The target was the bacterial sulfurtransferase TusA: MKIDQTIDIEKEHRSMKIDQTIDCIGVFCPMPIIKTKLALDVMKSGEVLEILADDAGFEKDLPAWCSSSGEKFIEIKKEGSTIKGYVMKK

The starting binder was a nanobody, numbered here sequentially along its chain: QLQLVESGGGLVQAGGSLRLSCTASGSTINMGWFRQGPGKEREFVASIFVPSGTTRYADSVKGRFTISRDNAKNTLYLQMNSLKSEDTAVYYCAAERAEEMRSLYPHWGKGTRVTVSS

Modelled complex:
């Protein structure tokens, strides 16, 4: 159910709307990036993908891949061992 | 069709060093080295994610082998130091093009032979 993720009128000062989330925990370079590309391939322009990963390389792999592929890198957030990546489908 | 051409193999004494090269005919996003020893299955050695330079190594070669890439020459390298007899194998370059990103290594070179003598 995606309705709650696309409408967040109480949080406009801090949030972006997340359209899809993929779980890449336990997956190593380059698989988190491959899964990111595959998810973006079925998304609409302007939608935001959240990627959960714990491979240390992901933190630098994602922005580098976005730069070379033309997808719009938004940010990386780290919560403990989890690295959360955010990309907007161009 | 992506073509991968390895070079630099040869005969070397244990404890010695070799540098392997692999030139790709087009743009790549994932590149790696694999090897197959006599009577063994092909095994992973090292890889590099081209956009970021992130590297990975098999435990058996960590600290002895270094993977690197010259982006301008589209050439992958494997510096092999402190070679052991168990490193004897045919070494294969493998890669994936950016537009393919659906499996890890669909393209393979013909390999270059490394023999480590005691």
């Amino acid at each position: 159910m995606k309705i709650d993720q696309t409408i967040d009128i109480e949080k406009e000062h801090r949030s972006m709307k997340i359209d899809q989330t993929i779980d890449c925990i336990g997956v190593f370079c380059p698989m988190p990036i491959i899964k990111t590309k595959l998810a973006l391939d079925v998304m609409k322009s302007g939608e935001v993908l959240e990627i959960l990963a714990d491979d240390a390389g992901f933190e630098k792999d994602l922005p580098a891949w976005c730069s070379s592929s033309g997808e719009k890198f938004i940010e990386i957030k780290k919560e403990g061992s989890t690295i959360k990546g955010y990309v907007m489908k161009k | 069709q992506l073509q991968l051409v390895e070079s630099g193999g040869g005969l070397v004494q244990a404890g010695g060093s070799l540098r392997l090269s692999c030139t790709a005919s087009g743009s790549t996003i994932n590149m790696g080295w694999f090897r197959q020893g006599p009577g063994k299955e092909r095994e992973f050695v090292a890889s590099i994610f081209v956009p970021s330079g992130t590297t990975r190594y098999a435990d058996s070669v960590k600290g002895r082998f270094t993977i690197s890439r010259d982006n301008a020459k589209n050439t992958l390298y494997l510096q092999m130091n402190s070679l052991k007899s168990e490193d004897t194998a045919v070494y294969y370059c493998a890669a994936e093009r950016a537009e393919e990103m659906r499996s890890l290594y669909p393209h393979w070179g013909k390999g270059t032979r490394v023999t480590v003598s005691s």

The site centred on a loop carrying TusA's Phe28, Cys29 and Pro30. Neighbouring helices supplied hydrophobic residues, including Met31, Ile33, Ile34 and Trp65, and charged ones, including Lys37, Lys60 and Asp61. All structures, and all judgements of whether a mutation helped binding, came from computation rather than measurement. Each variant was compared with its parent, the best design up to that point.

## Phe49 to Tyr

The nanobody's Phe49, nestled among TusA's Cys29, Pro30, Ile33, Asp61 and Trp65, was changed to Tyr. The variant ranked far worse and could not be placed reliably on the target. Tyrosine adds only a hydroxyl, so this largely hydrophobic pocket probably lacked room for it or a suitable hydrogen-bond partner.

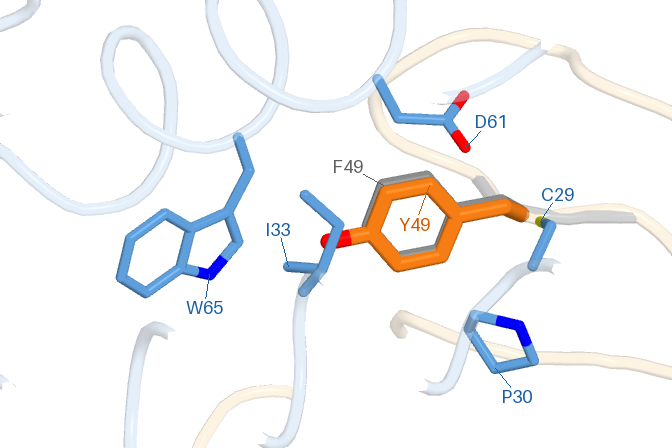
Phe49 (gray) to Tyr (orange), overlaid on the parent's pose, with TusA's Cys29, Pro30, Ile33, Asp61 and Trp65 in blue. These views use one predicted model apiece and draw its polar contacts as dashes; a bond that most other predictions lack is treated as absent in the text.

## Ser52 to Asp, Gly53 to Phe, Glu96 to Tyr

In the parent, Ser52 touched TusA's Lys60 and hydrogen-bonded to Asp61, while the binder's Gly53 and Glu96 grazed the target's Lys60 and Ile34, respectively. The triple mutant ranked far lower, with no dependable bound structure. Placing an acid beside Asp61 may have caused repulsion, though either new ring could also have interfered.

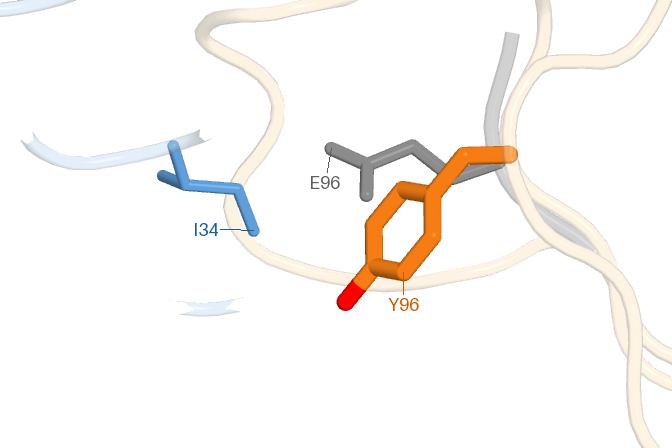
Glu96 to Tyr, overlaid on the parent's pose, beside TusA's Ile34.

## Arg102 to Asp

The binder's Arg102 held a positive charge close to another, TusA's Lys37. With Asp there, the nanobody was predicted to bind more tightly, and it became the parent. Asp102 found no lasting partner, and the binder's Arg56 lost its contact with TusA's Cys29, so the gain likely came from relieving repulsion.

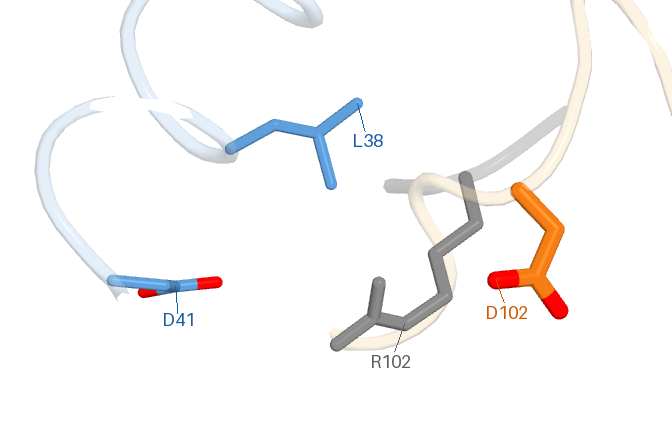
Arg102 to Asp, with TusA's Leu38 and Asp41.

## Asn30 to Ala

The nanobody's Asn30 rested against TusA's Pro30. Shortening it to Ala strengthened the modelled interaction, and the mutation was kept. Alanine still met the proline, whose nonpolar ring probably suited a small methyl group better than a polar amide.

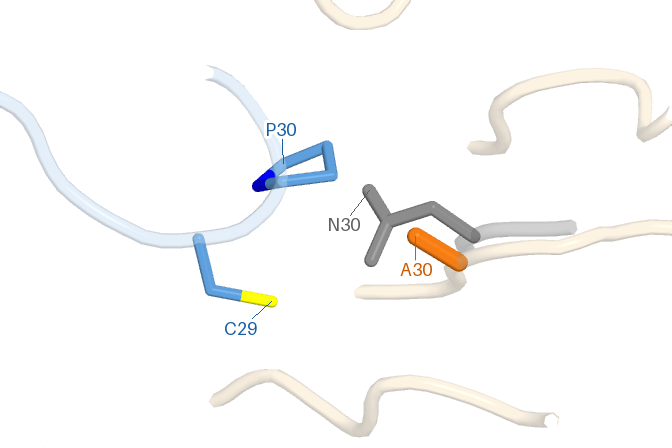
Asn30 to Ala beside TusA's Cys29 and Pro30.

## Ser52 to Thr

Threonine replaced the binder's Ser52, which lay against TusA's Lys60 and hydrogen-bonded to Asp61. This variant was far inferior by the score and yielded no trustworthy complex. Since threonine retains a hydroxyl, its extra methyl may have crowded the site or turned that hydroxyl away.

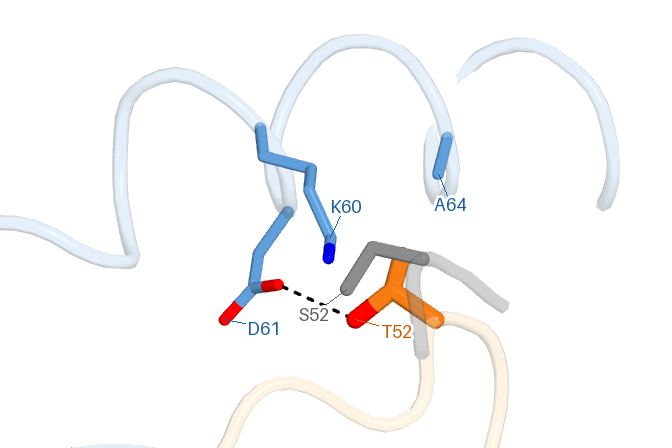
Ser52 to Thr, with TusA's Lys60, Asp61 and Ala64.

## Ser52 to Gly, Ser103 to Gly, Pro106 to Ala

Of these binder residues, Ser52 bonded to TusA's Asp61, Ser103 brushed its Ile34, and Pro106 had no regular partner. Together the mutations ranked much worse. Both glycines only skimmed the target and Ala106 stayed clear, although Arg56 regained contact with TusA's Cys29. The lost hydrogen bond is a plausible cause, as are floppier loops.

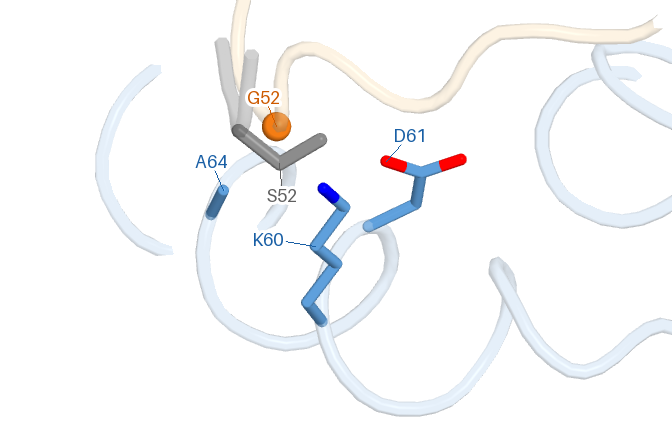
Ser52 to Gly, with TusA's Lys60, Asp61 and Ala64.

## Arg56 to Lys

The binder's Arg56 leaned on TusA's Phe28. Exchanging it for Lys preserved the charge but ranked lower. Lysine formed a salt bridge with the target's Asp55 and gave up Phe28. The new ion pair apparently could not make up for arginine's broad, flat tip.

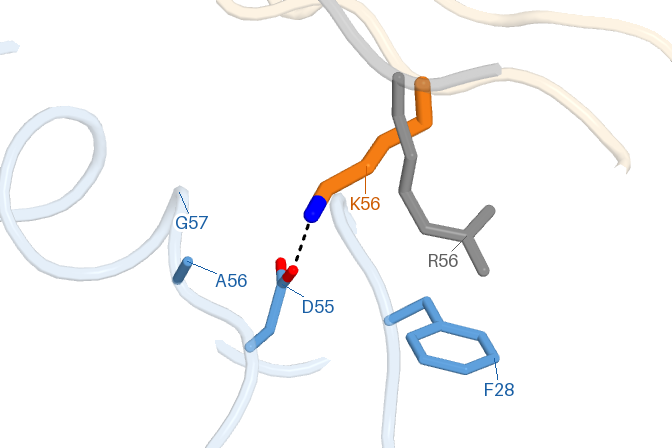
Arg56 to Lys, with TusA's Phe28, Asp55, Ala56 and Gly57.

## Ala30 to Phe

The parent's Ala30, seated on TusA's Pro30, was enlarged to Phe. Predicted binding became much weaker, even though the ring reached both Cys29 and Pro30 on the target. The contacts alone do not explain this, but the ring may have been too bulky to fit comfortably.

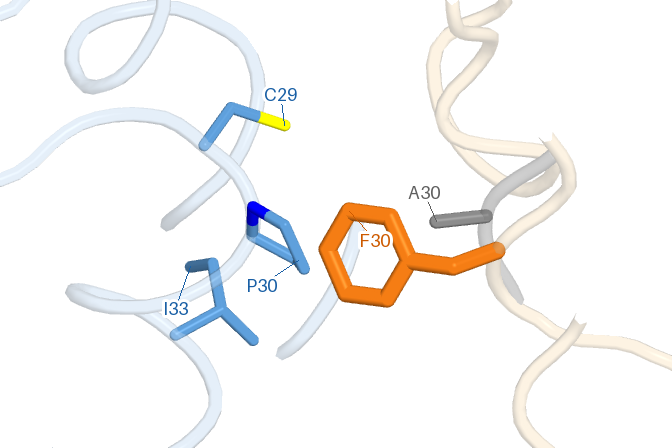
Ala30 to Phe, with TusA's Cys29, Pro30 and Ile33.

## Leu104 to Phe

The nanobody's Leu104 lay across TusA's Pro30 and Met31. Phe in its place ranked higher and was carried forward. The ring kept both partners, perhaps covering them more snugly. Elsewhere, the binder's Ser52 packed less against TusA's Asp61, while Arg56 left the target's Phe28 for Cys29 and Gly57 and gained a salt bridge to Asp61. Some of the benefit may therefore have been indirect.

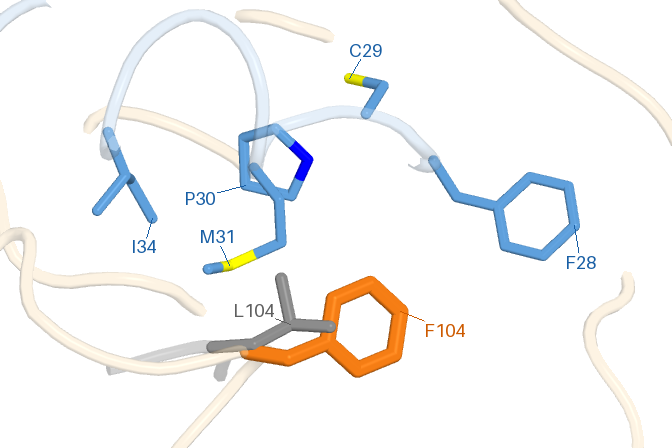
Leu104 to Phe, with TusA's Phe28, Cys29, Pro30, Met31 and Ile34.

## Tyr105 to Lys

Tyr105, another binder residue touching TusA's Pro30, was changed to Lys. The modelled interaction got far weaker. Lysine made no persistent contact, although neighbouring Phe104 picked up the target's Ile34. Aromatic rings stack well on proline, and a flexible, charged chain was probably a poor substitute.

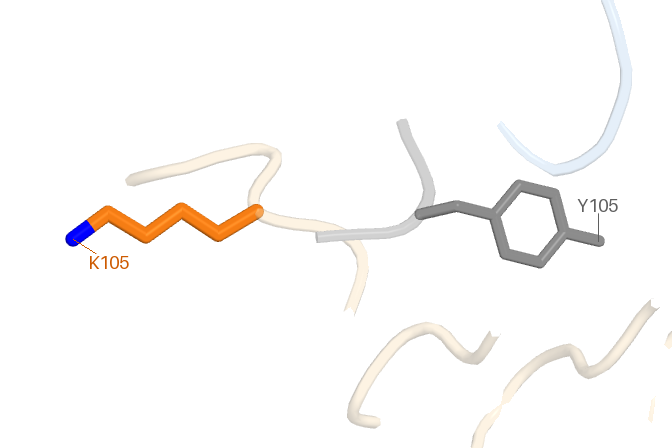
Tyr105 to Lys, with the parent overlaid on the variant's pose and no TusA residue near enough to draw.

## Arg56 to Asn

By now the parent's Arg56 lay against TusA's Cys29 and Gly57 and formed salt bridges with both Asp55 and Asp61. Asn at this position ranked far worse. Shorter and neutral, it only grazed Cys29 and Asp55. The missing bridges likely outweighed the binder's Ser52 settling back against Asp61.

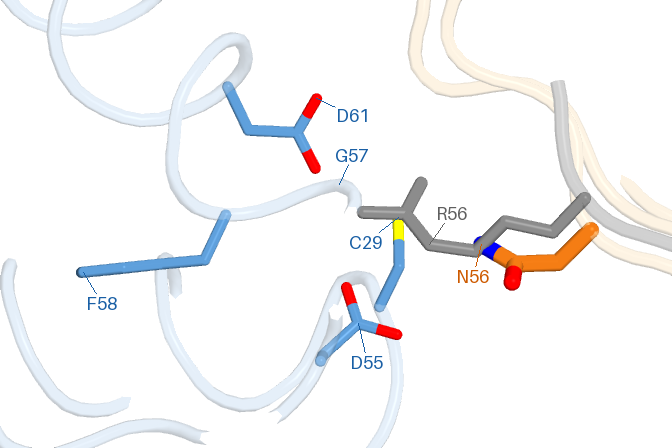
Arg56 to Asn, with TusA's Cys29, Asp55, Gly57, Phe58 and Asp61.

## Ala30 to Leu, Phe49 to Leu, Ser103 to Ile

The binder's Ala30 touched TusA's Pro30, Phe49 filled the pocket beside that proline, and Ser103 lightly met the target's Met31 and Ile34. The combination ranked much lower, and no convincing binding orientation emerged. Extra bulk at position 30 and the missing ring at 49 are both suspects, but the three effects could not be separated.

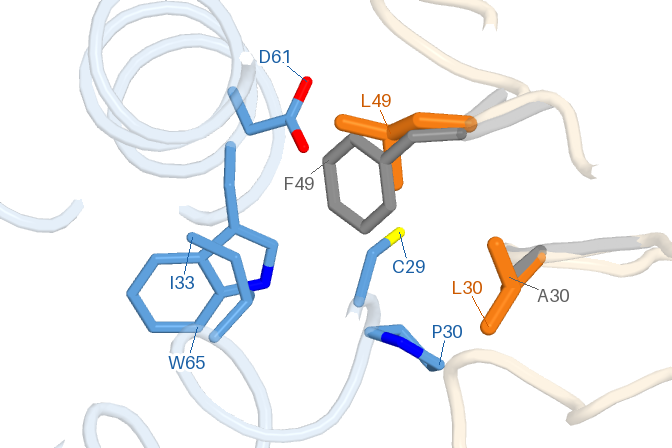
Phe49 to Leu and Ala30 to Leu, overlaid on the parent's pose, with TusA's Cys29, Pro30, Ile33, Asp61 and Trp65.

## Arg56 to His

Histidine replaced the binder arginine that bridged TusA's Asp55 and Asp61. The variant was predicted to bind far more weakly. His56 still touched the target's Cys29 and hydrogen-bonded to Asp55, but a shorter, mostly uncharged side chain presumably could not satisfy both acids.

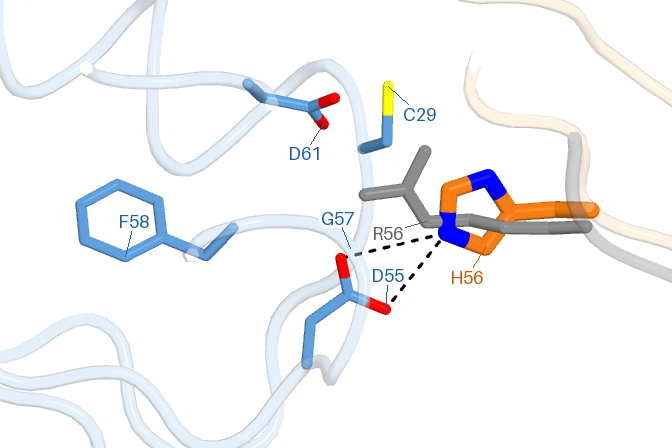
Arg56 to His, with TusA's Cys29, Asp55, Gly57, Phe58 and Asp61.

## Arg56 to Gly

The same arginine, paired with TusA's two aspartates, was cut back to Gly. The result was far inferior by the score. Position 56 no longer engaged the target, again suggesting that arginine's reach and charge mattered.

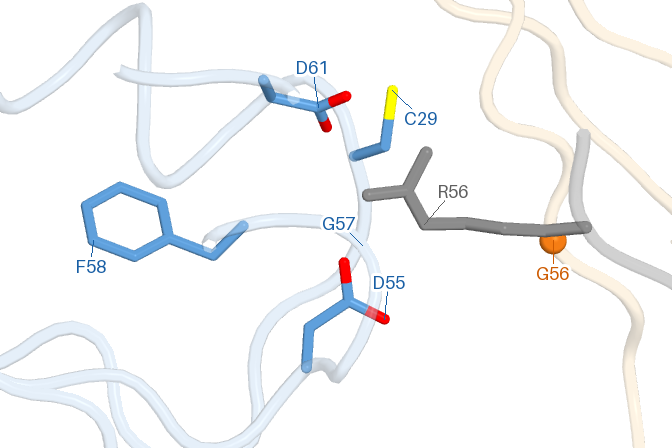
Arg56 to Gly, with TusA's Cys29, Asp55, Gly57, Phe58 and Asp61.

## Arg56 to Ser, Ser103 to Thr, Tyr105 to Glu

In the parent, Arg56 held TusA's Asp55 and Asp61, Ser103 brushed its Met31 and Ile34, and Tyr105 covered its Pro30. Changing all three ranked far worse and left the binding mode uncertain. That fit the earlier single mutations at 56 and 105, without showing which change mattered most here.

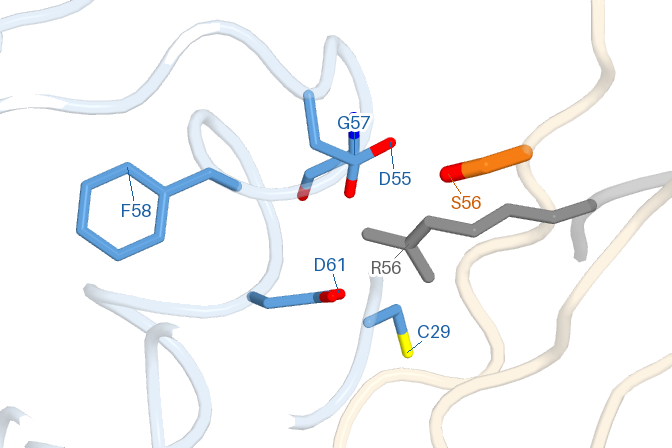
Arg56 to Ser, with TusA's Cys29, Asp55, Gly57, Phe58 and Asp61.

## Ile29 to Leu, Glu100 to Asp, Met101 to Lys

The binder's Ile29 and Glu100 made glancing contact with TusA's Trp65 and Lys37, respectively, while Met101 pressed against the target's Ile33, Ile34, Lys37 and Trp65. This variant ranked better, and all three mutations were kept.

Leu29 now rested on TusA's Ile34. Asp100 only grazed that residue, as did Lys101, which also skimmed the target's Met31 and Leu38. Meanwhile, the binder's Glu96 gained contact with TusA's Pro30, and Asp102 formed a salt bridge with its Lys35. A rearranged loop may have more than repaid the lost methionine contacts, but no single mutation can take the credit.

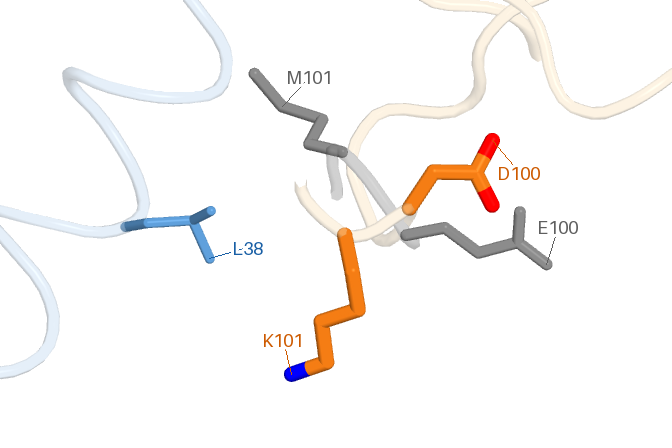
Met101 to Lys and Glu100 to Asp near TusA's Leu38, with the parent overlaid on the variant's pose.

## The best design and what the predictions favored

That variant was the best overall and ranked far higher than the start. It carried Ile29 to Leu, Asn30 to Ala, Glu100 to Asp, Met101 to Lys, Arg102 to Asp and Leu104 to Phe, and its interface was predicted with confidence.

Its sequence was: QLQLVESGGGLVQAGGSLRLSCTASGSTLAMGWFRQGPGKEREFVASIFVPSGTTRYADSVKGRFTISRDNAKNTLYLQMNSLKSEDTAVYYCAAERAEDKDSFYPHWGKGTRVTVSS

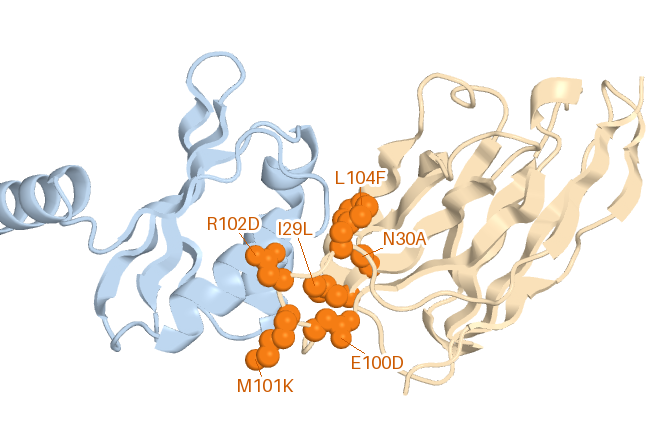
The final complex, with TusA in pale blue, the nanobody in pale orange and side chains that differ from the start as orange spheres.

The predictions favored a close, mostly nonpolar fit around TusA's Pro30. On the binder, that meant Phe49 in the pocket, a small Ala30, and aromatic rings at 104 and 105. For the target's acidic patch, they favored a long, positive Arg56 spanning Asp55 and Asp61, with the binder's small Ser52 and its untested neighbour Thr54 hydrogen-bonding to Asp61. Near TusA's Lys35 and Lys37, they preferred Asp to Arg at binder position 102.

By the same predictions, the changes to avoid on the binder were a hydroxyl on the ring at 49, a bulky residue at 30, branching at 52, lysine in place of the ring at 105, and every tested replacement for Arg56.